User: The target is shikimate kinase from Celeribacter baekdonensis: MAKGLKKTVALVGMMGAGKTAVGKAMAARLSVPFLDSDAEIEKAAAMSVAEIFSRDGEAFFRQREAEVIARLLETQQAVLSTGGGAFLAEINRNIIAQNGVAVWLKADLNILWNRVRHKATRPLLRTENPYETLKSLVKAREPFYAKAGIIVDAEPNLSIEAMADKVIDALARHGGILKEDQ

The starting design is a 74-residue minibinder: DEFEADYRIARRNFPGDPDFLKRIIRLYIIERFRRAGKKDGDDADKKVDEFMANLSPRNFFFLALYALDRLLDE

Here is the predicted structure of the unmutated complex.
């Protein structure tokens, strides 16, 4: 089996798609780092994302996000989990396309709903119609995620490990992403 | 603007009640403290009040949607 990456794989997709869990499982299988773009932004800024928003606003946060993603793709070969809004920015899509590959972890609305409605904090239960809220977000965001170079569909009852294997198989079929064994 | 769709969704689907959006941001800050091993819940309420004082309405909606994204992105 191939080990290592020739270029960074950026996971994009909706909340509830499993970017962190699947990304960690992929990174372990490939023996590469797992990175979270928001964590890397906070590290570089020495402050939380909430503090960045409060002090400098959303536009500045997105500028820092693009700078951090560009640096990570130039200096690392990793599995990178992105925040749900990162791939909406054209500059981030271009950076990832030039120096890595974006993989959309695509889940049908019902899969996403089943994942998010059972969260312990249940923040969606604070809206009047949480299902319609999620549906609206999916509809608005999917055209941007669809610009990913690779799309991998989630299946009902697919384990995190099986989904990670499915993504790695898609990377292998695409070519130019996985390192071969020495 | 690539983020105008997110902003319009936040305006349309979140209540216009600032206390609701403040609660979402509060939950996010508390969850960040918990994951960092910090146990000071009183500090979270003060931080939310400070954020509210410093945010424009547009940035407030964006932060609320960002916080929702992070709370559910697991």
């Amino acid at each position: 089996m191939a080990k290592g990456l020739k270029k960074t794989v950026a996971l994009v997709g909706m909340m509830g798609a499993g970017k962190t869990a699947v990304g960690k499982a992929m990174a372990a299988r490939l023996s590469v780092p797992f990175l979270d773009s928001d964590a890397e932004i906070e590290k570089a800024a020495a402050m939380s994302v909430a503090e960045i928003f409060s002090r400098d606003g959303e536009a500045f946060f997105r500028q820092r996000e693009a700078e951090v993603i560009a640096r990570l793709l130039e200096t690392q070969q990793a599995v990178l989990s992105t925040g749900g809004g990162a791939f909406l920015a054209e500059i981030n899509r271009n950076i990832i396309a030039q120096n890595g590959v974006a993989v959309w972890l695509k889940a049908d609305l019902n899969i996403l709903w089943n994942r998010v409605r059972h969260k312990a904090t249940r923040p969606l239960l604070r809206t009047e119609n949480p299902y319609e809220t999620l549906k609206s977000l999916v509809k608005a965001r999917e055209p941007f995620y669809a610009k990913a170079g690779i799309i991998v569909d989630a299946e009902p009852n697919l384990s995190i490990e099986a989904m990670a294997d499915k993504v790695i198989d898609a990377l292998a079929r695409h070519g130019g992403i996985l390192k071969e064994d020495q | 603007d690539e983020f105008e769709a997110d902003y319009r969704i936040a305006r349309r689907n979140f209540p216009g009640d600032p206390d609701f959006l403040k609660r979402i941001i509060r939950l996010y800050i508390i969850e960040r403290f918990r994951r960092a091993g910090k146990k000071d819940g009183d500090d979270a309420d003060k931080k939310v009040d400070e954020f509210m004082a410093n945010l424009s309405p547009r940035n407030f909606f964006f932060l609320a949607l960002y916080a929702l994204d992070r709370l559910l992105d697991e």

How does it sit?

Reply: All structures and binding changes here come from computation, not experiment. Binder helix 4 supplies much of the interface: L63 rests on target A50 and F53, L72 meets target M15 and V116, and D69, R70 and D73 form salt bridges. From helix 1, F3 lies against target R62, G85, L88 and A89. Each mutant is compared with the template, the best design so far.

User: Were the binder to carry A5V, I9E and K47E, how would it fare?

Reply: Likely on par with the template, which stays. In helix 1, V5 still only grazes target A140, while E9 gives up isoleucine's contact with target L137. In helix 3, E47 turns a salt bridge with target E51 into a like-charge pairing. Neither lost contact seems essential.

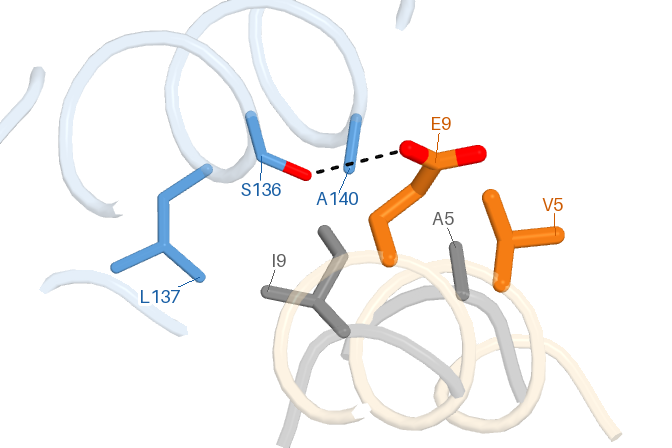
I9E and A5V near target S136, L137 and A140, with old side chains gray, new ones orange and target residues blue. In every panel, a dashed line is a polar contact in that particular model; the text goes by what most predictions agree on, which may be fewer bonds.

User: Up, down or flat: binding after L72F and E74S?

Reply: Flat, by prediction, so neither is kept. F72 retains target M15, V116 and K119 and adds L125, suggesting room for a ring, but loses a backbone hydrogen bond to target G16. At the binder's tail, S74 trades contact with target K119 for a backbone bond to A21.

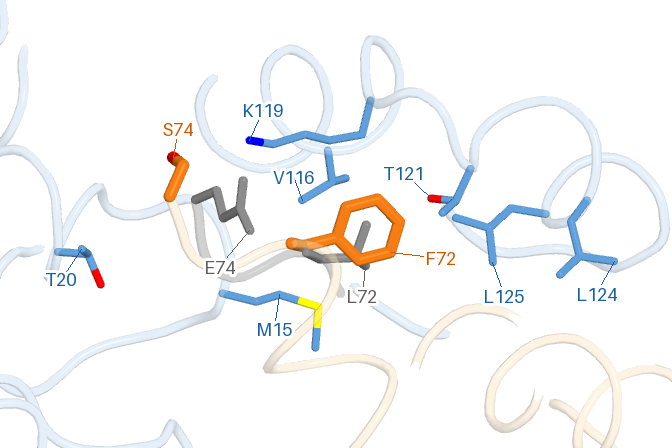
L72F and E74S with target M15, V116, K119 and L125.

User: So if I introduce F3V and D69E, does binding go down?

Reply: No, it is predicted to hold steady, and the template stands. Small V3 only skims the patch the ring covered. Longer E69 keeps the salt bridge to target R141 and reaches the backbone of target G84. A loss and a gain may be cancelling.

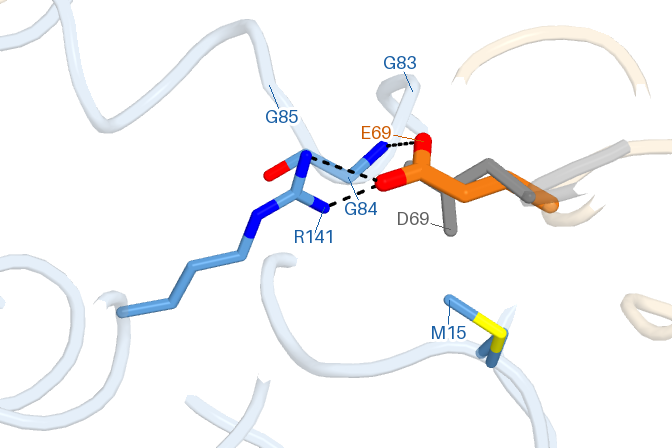
D69E with target M15, G84 and R141.

User: How would it fare with N59D and F60L?

Reply: Likely better, and this mutant becomes the template. In helix 4, D59 touches target G57 and hydrogen-bonds to the backbone of E58, just as asparagine did. Position 60 has no lasting target contact either way, so the contacts leave the gain unexplained.

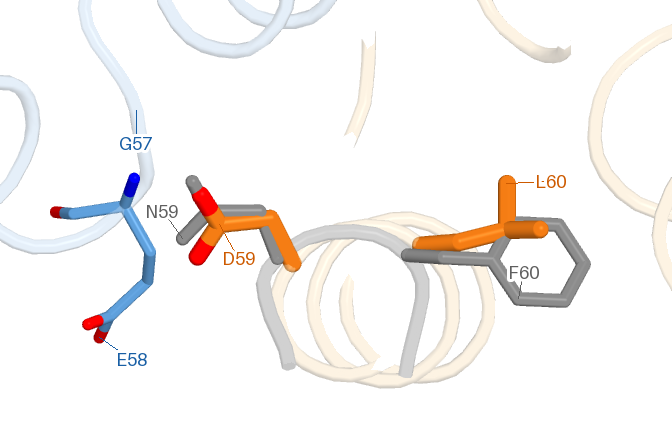
N59D and F60L near target G57 and E58.

User: A5V, Y66W and L71A: up, down or flat?

Reply: Down, in the prediction, so they are dropped. V5 now rests on target A140. In helix 4, W66 keeps tyrosine's contacts with target D38 and V49 and adds F61, while position 71 stays clear of the target. The binder's K47 loses its salt bridge, but no single swap is clearly responsible.

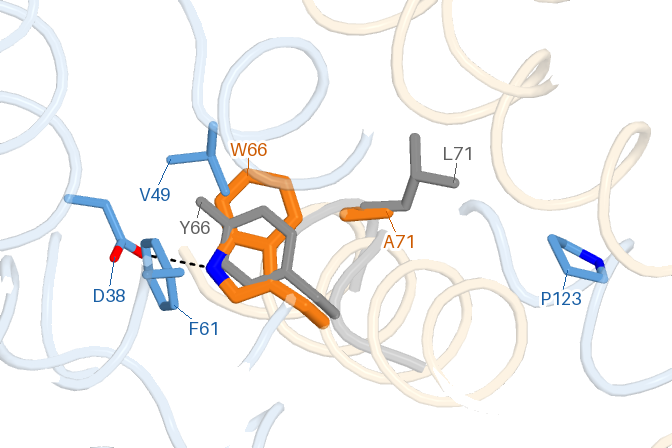
Y66W and L71A with target D38, V49, F61 and P123.

User: If I introduce D59R and L72I, does binding drop?

Reply: Yes, predicted binding drops sharply, with no dependable binding arrangement, so both are discarded. R59 puts a long positive side chain where aspartate met the backbone of target E58. I72 branches closer to the backbone than the leucine that fitted against target M15, V116 and A120. Either could disturb the fit.

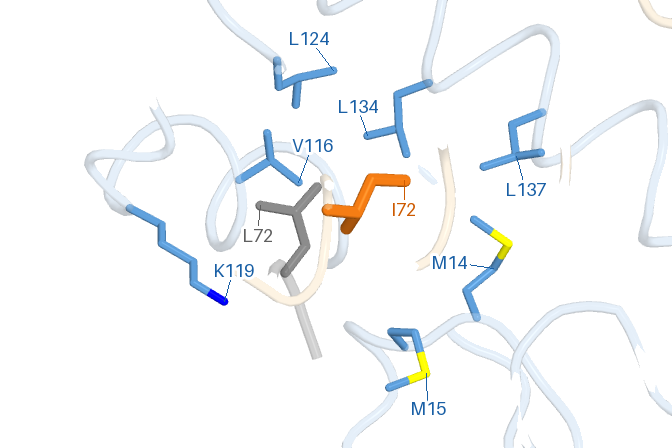
L72I with target M15, V116 and K119.

User: How would a binder carrying R23V and L65A compare?

Reply: Likely far worse, and the template stays. The mutant cannot be placed reliably. V23, in helix 2, removes a positive charge near target R126, which sounds helpful, but valine is a poor helix former. A65 removes most of the side chain that covered target L137, possibly leaving a hydrophobic gap.

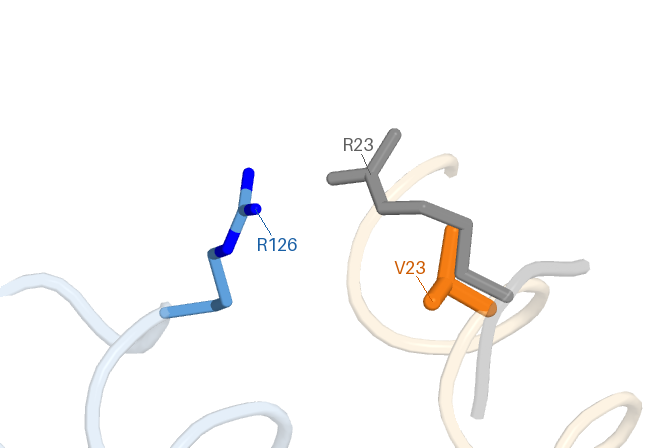
R23V beside target R126, with the mutant overlaid on the template's pose.

User: Up, down or flat after F14N, L63V and D69E?

Reply: Far down, by prediction, with no trustworthy pose, so none is kept. D69E was tolerated earlier, which shifts suspicion to the others. V63 shortens the side chain that met target A50 and F53. Loop residue F14 has no stable target contact in this template, though its ring might support the binder's fold.

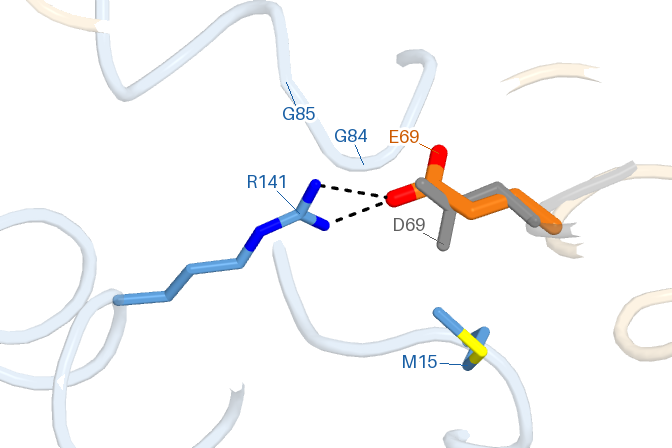
D69E among target M15, G84, G85 and R141.

User: Does binding go down if I introduce F62Y, L63R and D73S?

Reply: Yes, a large fall is predicted, and the template stays. Without a credible pose, only the old contacts guide us. Y62 adds a hydroxyl to the ring that lay against target E58, R63 brings charge to the hydrophobic A50 and F53 patch, and S73 cannot form the salt bridge to target K19.

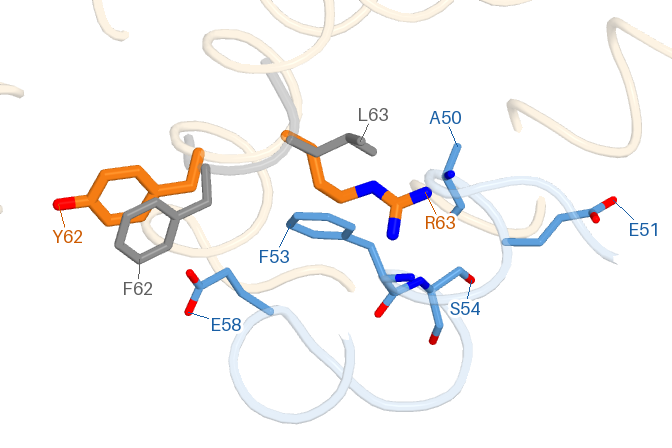
L63R and F62Y near target A50, F53 and E58, overlaid on the template's pose.

User: Were it to carry L63F and L72K, how would it fare?

Reply: Likely far worse, with its position uncertain, so both go. F63 remains hydrophobic but may be too bulky for target A50 and F53. K72 places a positive charge by hydrophobic target M15 and V116 and positive K119. Their effects cannot be separated.

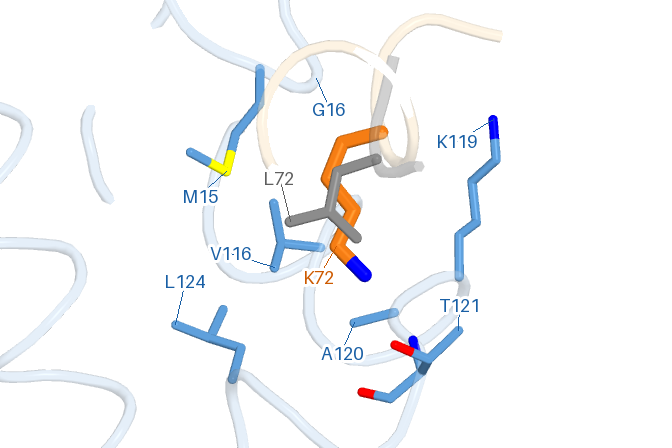
L72K with target M15, V116, K119 and A120.

User: N13L and E74I: up, down or flat?

Reply: Flat in the prediction, leaving the template unchanged. L13, in helix 1, touches target T133 as asparagine did. I74 gains contacts with target G16 and R115 and a backbone bond to G18. Extra contacts at a chain end may count for little.

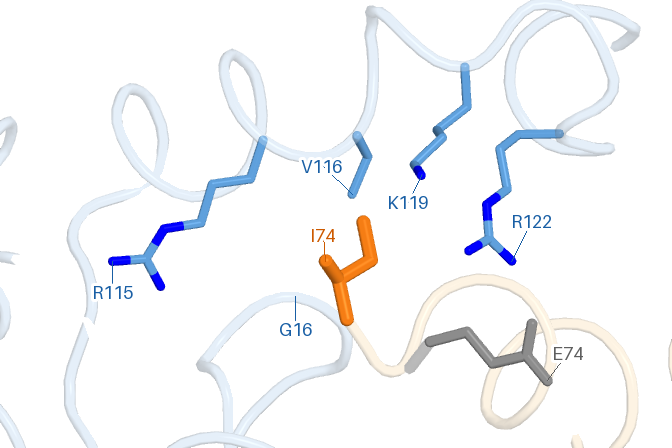
E74I with target G16, R115 and K119.

User: So if I introduce F51Y and L68F, does binding go down?

Reply: No, it is predicted to rise, and both enter the template. In helix 3, Y51 keeps target A50 and S54 but loses E51. In helix 4, L68 only brushed target L124, whereas F68 reaches T127 and T133. Binder R23 also leaves target R126 and bonds to L124's backbone. The larger ring plausibly fills spare space, though credit belongs to the pair.

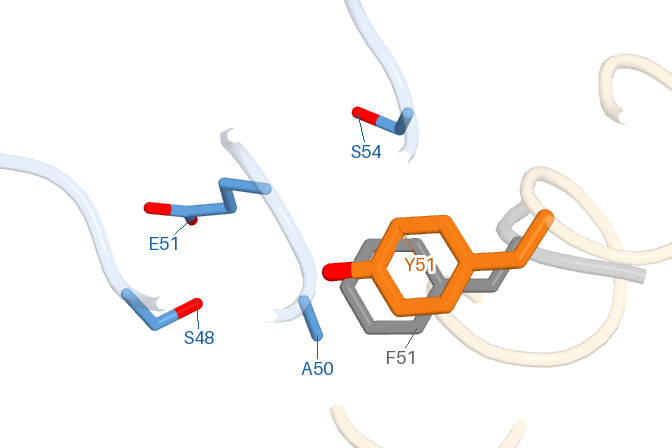
F51Y with target A50, E51 and S54.

User: How would it fare carrying E2F and I24A?

Reply: Likely far worse, so the template stands. Near the binder's start, F2 finds target L88 and F144 but loses glutamate's hydrogen bond to the backbone of target E90. In helix 2, A24 no longer reaches target L125, and nearby R23 and L27 lose target contacts too, suggesting that edge loosens.

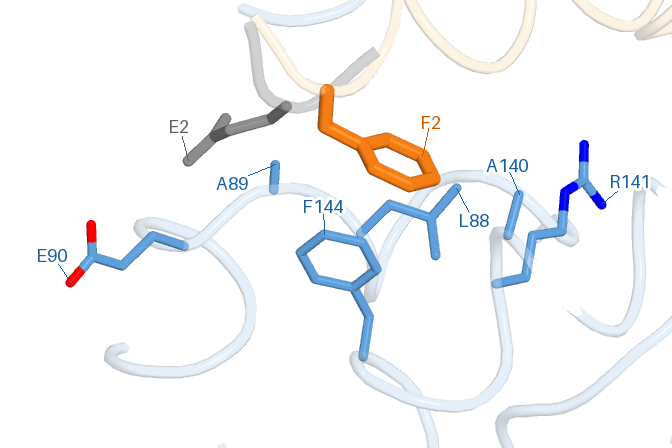
E2F with target L88, A89, E90 and F144.

User: Up, down or flat with E2F and L71W?

Reply: Predicted binding is far down, and neither is kept. F2 touches target A89 but again lacks the bond to E90. W71 leaves target L125, where leucine rested, for K119 and R122. The shared E2F is suspect, but both its partners also give up L125.

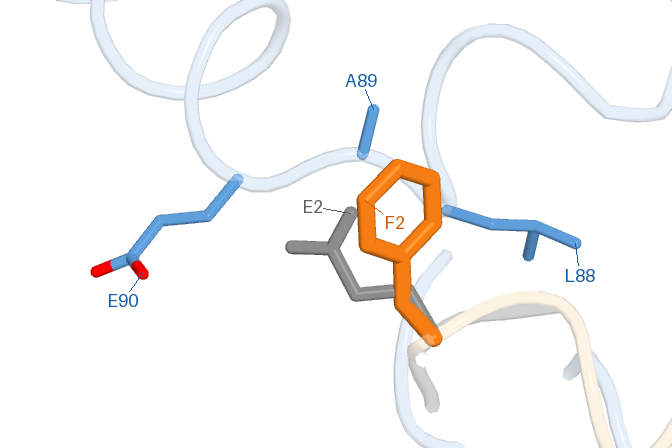
E2F beside target L88, A89 and E90.

User: If I introduce F3Y, R8E and Y66H, does binding drop?

Reply: No, it is expected to go up, making this the template. Y3 keeps the ring's contacts and adds a hydrogen bond to the backbone of target G85. Smaller H66 still bonds to target D38 and exchanges V49 for F61. E8, in helix 1, has no regular target contact, like the arginine before it. The new bond may help, but no swap is isolated.

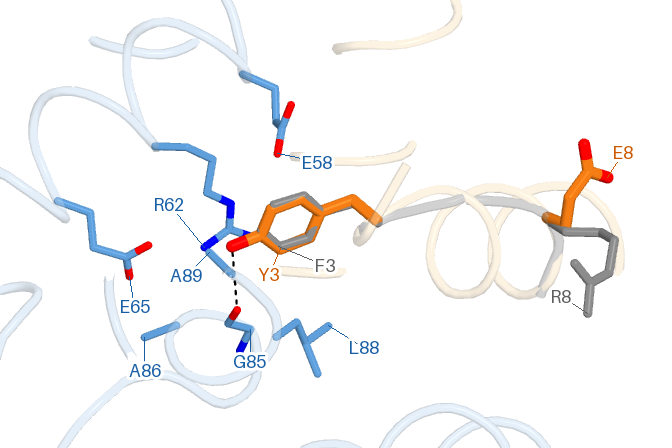
F3Y and R8E with target R62, G85, L88 and A89.

User: Were it to carry N13Q, L63M and F68A, how would it compare?

Reply: Likely worse, so the template stays. Q13 preserves the hydrogen bond to target T133, and M63 still meets target A50 and F53. A68, however, loses the ring's contacts with target M15, T127 and T133, making it the most plausible cause.

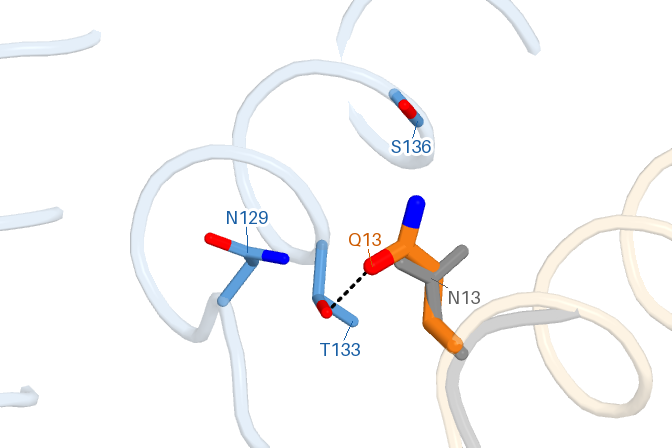
N13Q with target N129, T133 and S136.

User: Up, down or flat after Y3I, I9L and R32Y?

Reply: Down, by prediction, and none is kept. I3 loses the bond to target G85 and most of the ring's contact. L9 moves from target S136 and L137 to A140. In helix 2, Y32 touches target E42 and S48 but forfeits the E42 salt bridge. Any of these could contribute.

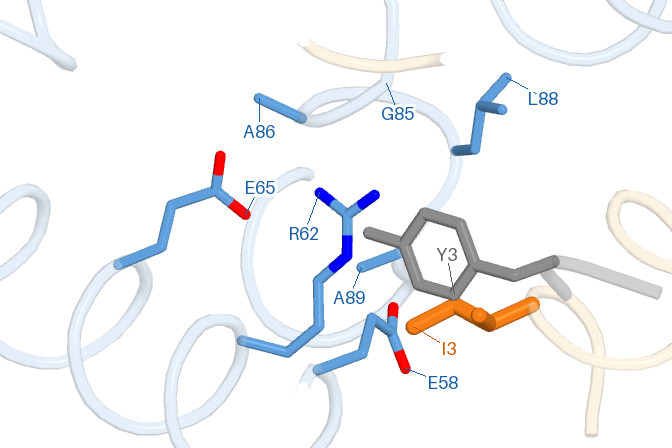
Y3I with target R62, G85, L88 and A89.

User: Which design comes out best?

Reply: The one carrying F3Y, R8E, F51Y, N59D, F60L, Y66H and L68F, predicted to bind far better than the start, with a confidently modelled interface: DEYEADYEIARRNFPGDPDFLKRIIRLYIIERFRRAGKKDGDDADKKVDEYMANLSPRDLFFLALHAFDRLLDE

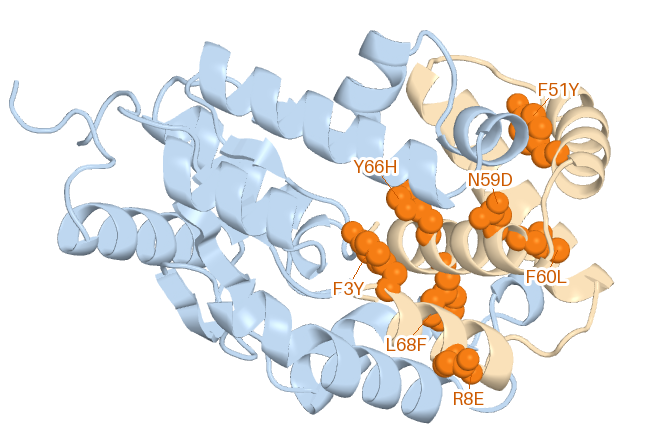
The final complex, with the target pale blue, the binder pale orange and side chains that differ from the start as orange spheres.

User: What does this target want from a binder?

Reply: The swaps came in groups, so individual preferences are inferences. The predictions favor a helix 4 that combines hydrophobic fit with matched charges. Its L63 meets target A50 and F53, L65 covers L137, F68 spans M15, T127 and T133, and L72, where phenylalanine is also tolerated, meets M15 and V116. Binder H66 bonds to target D38, an acid at 69 pairs with target R141, R70 with target D36 and D38, and D73 with target K19.

Around that helix, they favor binder Y3 bonding to target G85, E2 and D59 bonding to the target backbone, Y51 against target A50 and S54, and I24 and L71 on target L125. Binder positions 47 and 74 appear forgiving.

They argue against alanine at binder positions 24, 65 or 68, phenylalanine at 2, and positive charge at 59, 63 or 72. Even similar side chains deserve caution at 63, where every mutant replacing leucine is predicted to bind worse.